A tyrosine on a β-strand, with a phenylalanine and a methionine nearby and glutamates around them, marks the site examined here on an Imm7 family immunity protein from Longimicrobium sp. The binder was a helical miniprotein of 67 residues. All structures were predicted, and each effect on binding was a computed judgment of the modelled interface, with nothing measured.

Target sequence: MFEYHAWAMLEPEGGSEAEDALADALNARIAELDDATRESFRVTRLNALMVHASGLRNRTQGAVLSLFEWLARECPQAYGLIYFRGEDLGADGLYRFEVMRIHRGTIQYLEDRYFTDAP

Starting binder sequence: DEELLPYMTEDDLARYRILKYKIAYYKRAVERSGSDRDRRLYRLAVQREQALLARVRAKRERRRRRQ

Structure prediction before any mutation:
């Protein structure tokens, strides 16, 4: 099992024209995903461009991480979090939440501080 | 490691990248804290990376024999 809950605020420099271009590129990349992965994505423009992705899958979905890595490079102003857990990904071998933080053009692994109890 | 990337599936690559991020995090954590917990988690992440790379090397060797 692989569970993910991710979001990013996208604040590109260059005003509405840059935001439109980023939104178009983002939607194009989402459209290229397999159906199940694509269905887990939402892009909203309620005063800001935002992307959300949440799903429960049988296997690790590398395309989710790859898309947010691309966003971090394309939009250094972007910030967000990827909460995830995989049956064989946990640092201690358990099915535990882990975090990737999107900030200042990079993604960084962090330990989760909220769901740290053993199931 | 770069020579193995063409033999990784999307799942292999995702796991590899996650492990690289985790190794970097725990390396810094060990340097700061020196705790037994952080050392164990660092070693576990390295072992998992090595196991993944070993599986990918086996895939590469199978393809080379077919060529």

The binder's second helix lay across the site, with its third helix adding contacts along one edge. A script chose the mutations, and each new design was compared with the working design, the best up to that point.

The first design carried A14F. The binder's Ala14, in the second helix, had rested against the target's Gly62. A large predicted loss followed, and the model could not place the binder with confidence. The ring may have lacked room among the side chains then around it. The starting sequence remained the working design.

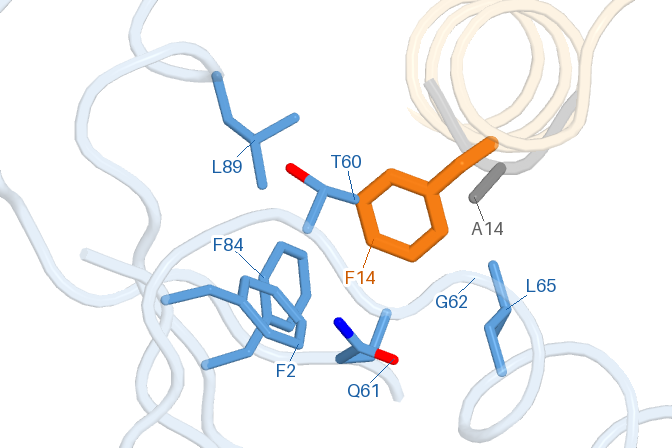
A14F near target Thr60, Gly62 and Leu65, with the old side chain in gray, the new one in orange and target residues in blue. Here and below, any dashes link polar atoms that lie close in one sampled model; the text goes by what most predictions agree on, which may be fewer bonds.

I18R, a turn along the helix, replaced an isoleucine that lay on the target's Leu65, Phe84 and Met100. This design was predicted to bind far worse and had no reliable pose. Burying a charge among those nonpolar side chains would probably be costly. Ile18 stayed.

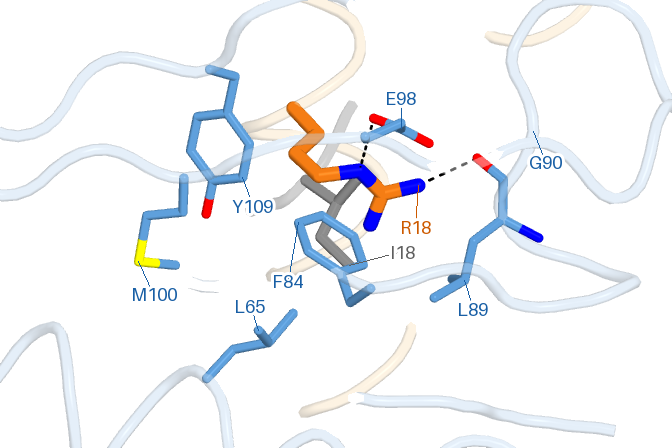
I18R with target Leu65, Phe84 and Met100.

Y26G removed a binder tyrosine that touched the target's Ala91, Tyr109 and Glu111 and hydrogen bonded to that glutamate. The design underperformed in silico and was set aside. Gly26 kept no steady contact with the target, so the lost packing and hydrogen bond were likely causes, perhaps along with glycine's tendency to loosen a helix.

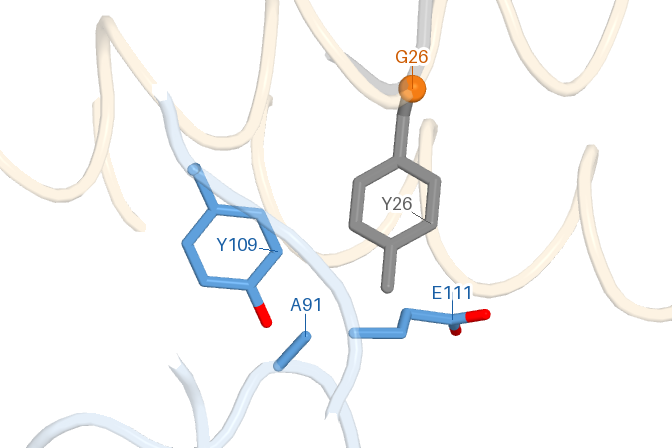
Y26G with target Ala91, Tyr109 and Glu111.

D11Y/Y26W/R48Y changed three binder residues together. Asp11 had grazed the target's Thr60, Tyr26 had bonded to Glu111, and Arg48, in the third helix, had hydrogen bonded to the backbone of Gly90. By the model, the result was much less likely to bind, and it was discarded. With no dependable pose, the blame could not be assigned to any one of the new aromatic rings.

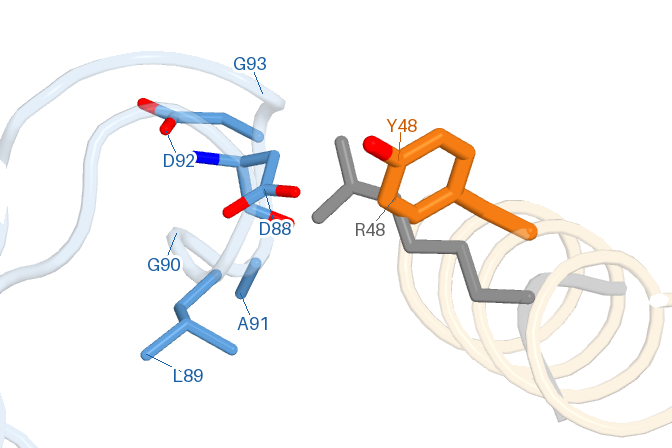
R48Y, laid onto the earlier design's pose, beside target Leu89, Gly90 and Ala91.

D11N swapped the aspartate at the edge of the target's Thr60 for a neutral amide of similar shape. Predicted binding was essentially unchanged. Asn11 hydrogen bonded to the Thr60 backbone, but a bond at the rim may gain little over one to water. The working design kept Asp11.

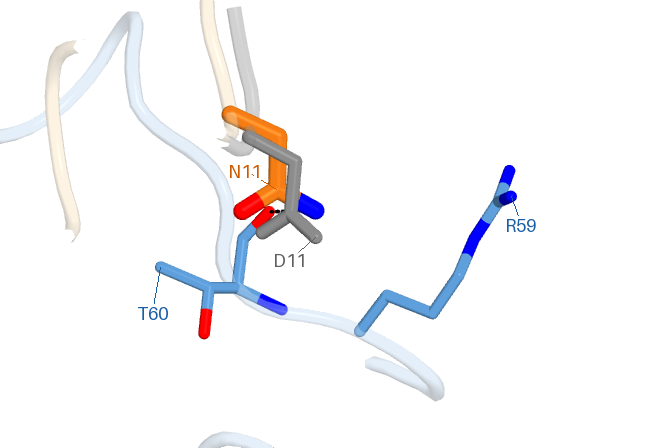
D11N with target Arg59 and Thr60.

I18L rearranged the branching of the binder side chain lying on the target's Leu65, Phe84 and Met100. The design was predicted to bind better. Leu18 kept Phe84 and Met100, left Leu65 and reached Leu89 and Tyr109. Leucine branches farther from the backbone than isoleucine, which probably suited this nonpolar patch, and it also favors helices. The gain came even though the binder's Arg17 now sat near the like charge of the target's Arg73. This became the working design.

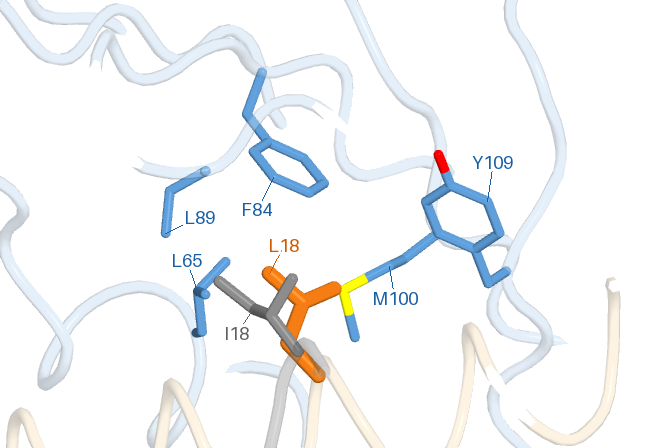
I18L with target Leu65, Phe84, Leu89, Met100 and Tyr109.

In R15E/L18Y/Y25F, all three mutations fell on the second helix. The binder's Arg15 had a salt bridge to the target's Asp88 and contacts with Thr60 and Leu89, Leu18 occupied the patch around Phe84, and Tyr25 lay along Tyr109, Leu110 and Glu111. The combination was expected to reduce affinity sharply and was not kept. The binder adopted a different pose, with Glu15 paired to Arg59, Tyr18 hydrogen bonded to Glu98 and Phe25 touching only Glu111. The new polar contacts apparently did not repay the loss of the earlier fit, though the mutations could not be separated.

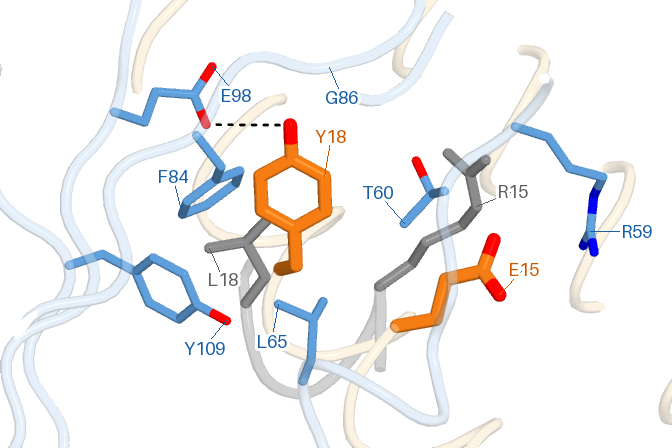
L18Y and R15E with target Arg59, Thr60, Phe84, Glu98 and Tyr109.

K22E reversed the charge of a binder lysine that paired with the target's Glu98, hydrogen bonded to the Leu89 backbone and leaned on Tyr109. The design badly underperformed in silico, and its placement was uncertain. Glutamate would be expected to repel Glu98 and could not donate a hydrogen bond to a backbone carbonyl. Lys22 was retained.

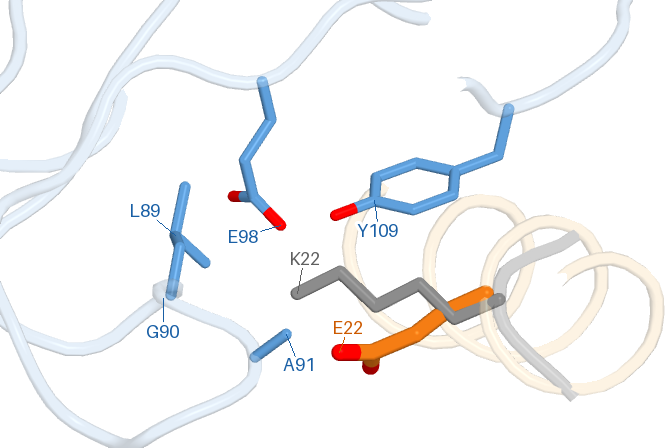
K22E, laid onto the earlier design's pose, near target Leu89, Glu98 and Tyr109.

L18Y was then made alone, at the leucine touching the target's Phe84, Leu89, Met100 and Tyr109. It was predicted to bind far worse, with no settled pose, and was dropped. Taken with the arginine result, this suggested that the patch suited a medium aliphatic side chain and had little room for a longer one with a polar tip.

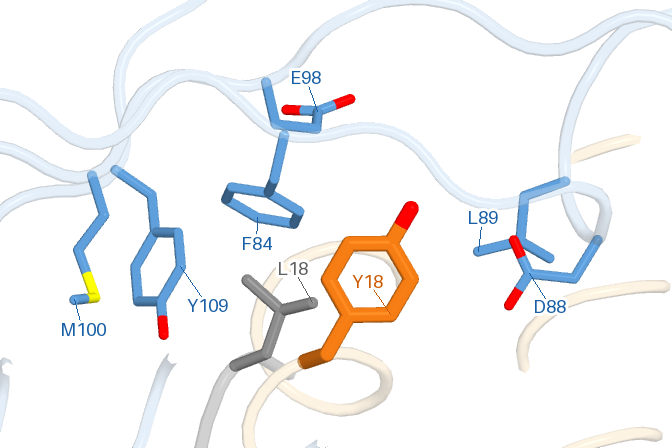
L18Y with target Phe84, Leu89, Met100 and Tyr109.

A14F came up again, now in the Leu18 background, where Ala14 still rested on the target's Gly62. This time it gave a predicted gain and entered the working design. Phe14 spread over Phe2, Thr60, Gly62, Leu65 and Leu89. The binder's Asp11 took up a hydrogen bond to Thr60 as Arg15 lost its own, and Arg17 bonded to Ser66, while Glu10 left Ala63 and Asp11 left the Gly62 backbone. Only I18L distinguished this design from the first. Since isoleucine had touched Leu65 and leucine did not, that exchange may have cleared space for the ring.

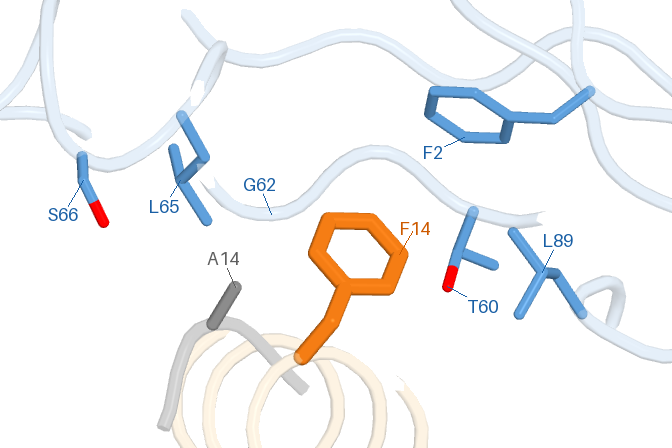
A14F with target Phe2, Thr60, Gly62, Leu65 and Leu89.

E10D shortened a binder glutamate that only brushed the target's Arg59. By the model, the design was far less likely to bind, and no trustworthy pose emerged. So faint a contact did not explain so large a drop. The mutation was not adopted from this design.

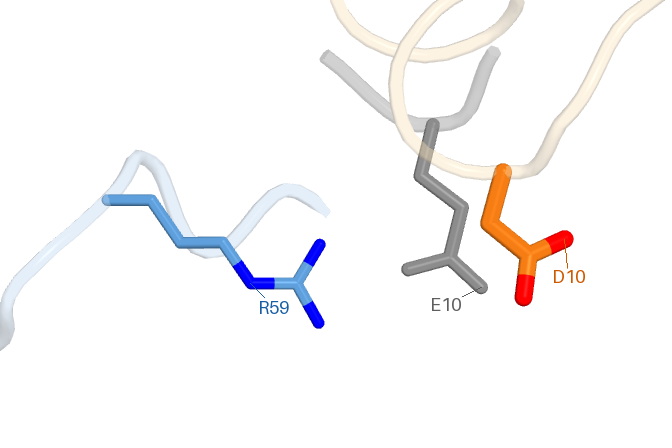
E10D, laid onto the earlier design's pose, near target Arg59.

E10D/K27A/E49K combined that same shortening beside the target's Arg59 with mutations at Lys27 in the second helix and Glu49 in the third, neither of which had steady target contact. The design outperformed the working design in silico and replaced it. Asp10 lay against Gly62 and hydrogen bonded to the backbone of Gly62 and Ala63, as an aspartate often does at the start of a helix. Phe14 added Gln61, Phe84 and Met100 to its contacts, while Arg17 lost its bond to Ser66. Ala27 and Lys49 stayed clear of the target, yet E10D had fared badly without them. One or both may have acted through the binder's own fold or charge, but the contacts did not show how.

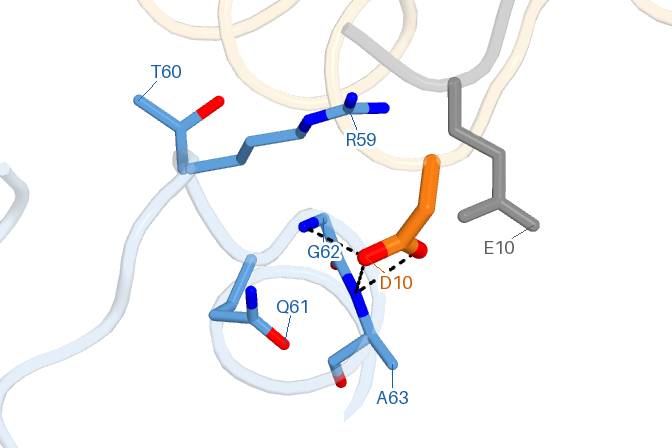
E10D with target Arg59, Gln61, Gly62 and Ala63.

Y16F took the hydroxyl off a second-helix tyrosine that had no lasting contact with the target. The model rated binding about the same. Phe16 was also out of contact, which probably explained the indifference, and Tyr16 stayed.

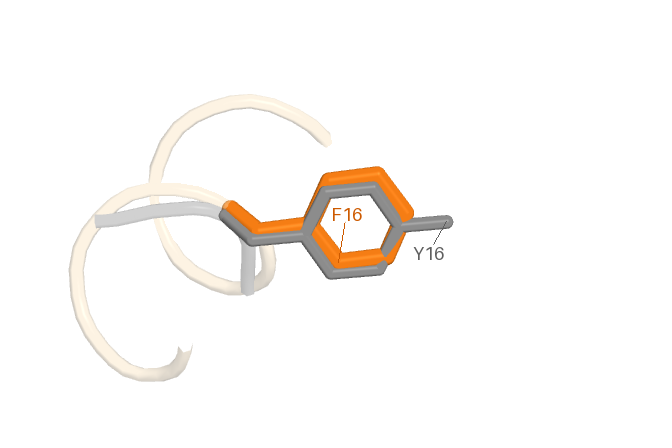
Y16F, with no target residue close enough to be drawn.

R15Y replaced the binder arginine that paired with the target's Asp88 and lay on Leu89. It brought a large predicted loss and was rejected. Tyr15 kept Leu89 but not the salt bridge, and the binder's Asp10 lost its hydrogen bonds to Gly62 and Ala63. New contacts elsewhere, including Leu18 on Met100, did not compensate. The positive charge facing Asp88 seemed to help seat this end of the helix.

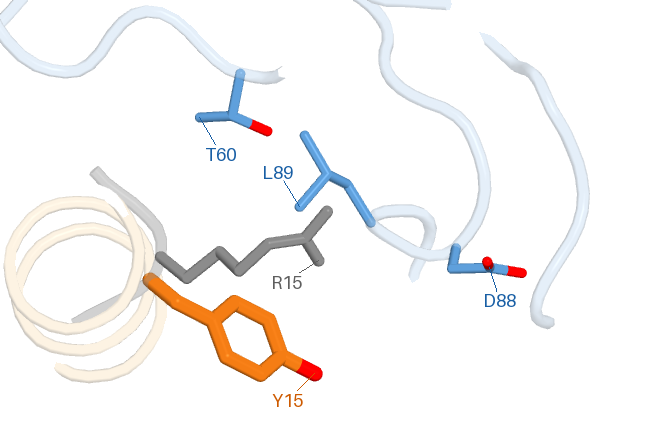
R15Y with target Thr60, Asp88 and Leu89.

D10L/K22Y/Y25L altered both ends of the binding helix. Asp10 had gripped the target's backbone at Gly62 and Ala63, Lys22 had paired with Glu98, and Tyr25 had lain along Tyr109, Leu110 and Glu111. The design was predicted to bind much worse and was not carried forward. Leu10 touched Gly62, Ala63 and Ser66 without hydrogen bonds, and Leu25 fell out of steady contact. Tyr22 hydrogen bonded to Glu98 and the backbone of Leu89 and Ala91, but offered no charge. Any of these changes could have contributed.

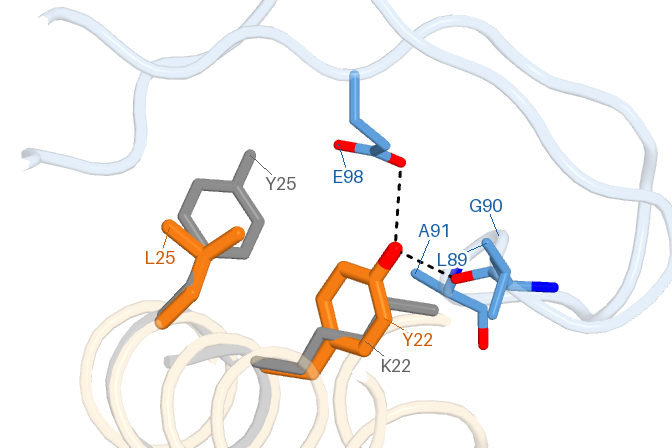
K22Y and Y25L near target Leu89, Gly90, Ala91 and Glu98, with the old binder laid onto the new pose.

R15E/Y26V/R37K changed binder residues that all faced acidic groups. Arg15 had paired with the target's Asp88, while Tyr26 and the third helix's Arg37 both engaged Glu111. The set was expected to reduce affinity greatly, gave no convincing pose and was abandoned. Repulsion between Glu15 and Asp88 and loss of the Tyr26 ring were plausible causes, consistent with earlier designs, but no single mutation was isolated.

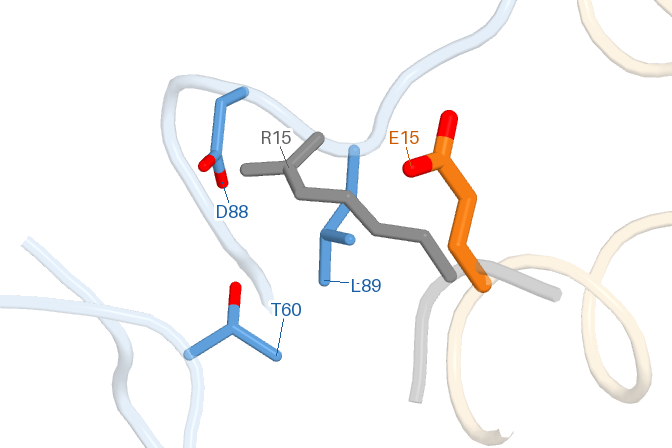
R15E with target Thr60, Asp88 and Leu89.

R17H shortened a binder side chain that lay on the target's Leu65 and formed a salt bridge with Glu69. There was no clear predicted gain or loss. His17 only skimmed those two residues, and the binder's Asp10 picked up a contact with Gln61. This salt bridge therefore appeared to contribute little, perhaps because it was exposed to water. The working design kept Arg17.

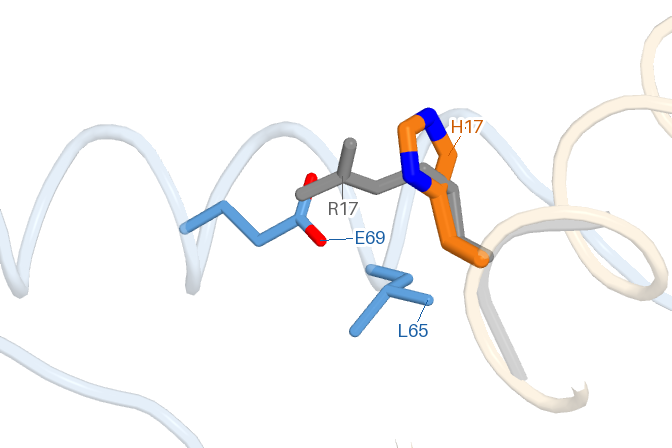
R17H with target Leu65 and Glu69.

The best design overall was the one reached with E10D/K27A/E49K, which also carried I18L and A14F. It was predicted to bind far better than the start, with a confidently modelled interface.

Final binder sequence: DEELLPYMTDDDLFRYRLLKYKIAYYARAVERSGSDRDRRLYRLAVQRKQALLARVRAKRERRRRRQ

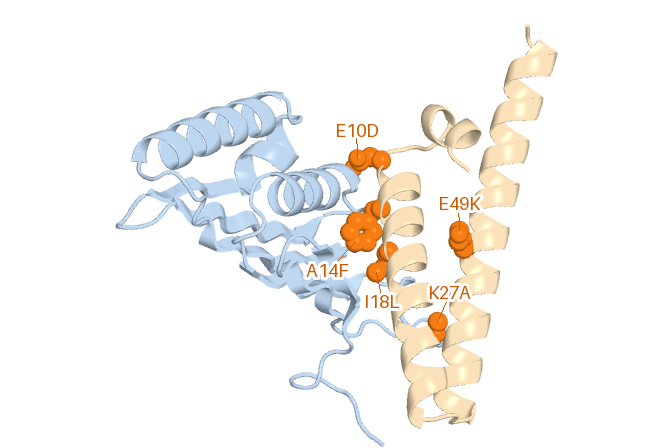
The final complex, with the target in pale blue, the binder in pale orange and side chains that differ from the start as orange spheres.

For this target, the predictions favored a helix with a nonpolar center and charged or hydrogen-bonding flanks. At the center, binder position 18 suited leucine against the target's Phe84, Leu89 and Tyr109. Position 14 suited phenylalanine over Phe2, Leu65 and Met100, but only with that leucine in place. Binder Tyr21, never mutated, covered Leu65, Met100, Ile107 and Tyr109 and hydrogen bonded to Glu69.

On the flanks, the model favored Arg15 opposite the target's Asp88, Lys22 opposite Glu98 and Tyr26 against Tyr109 and Glu111. Binder Tyr25, Arg37 and Arg48 also made contacts, but were changed only in combinations, so their individual worth remained open. Aspartate at position 10 fitted the target backbone at Gly62 and Ala63, though it was favored only alongside K27A/E49K. Positions 11, 16 and 17 tolerated conservative mutations. The predictions argued against arginine or tyrosine at 18, glycine at 26, and giving up the positive charges at 15 and 22.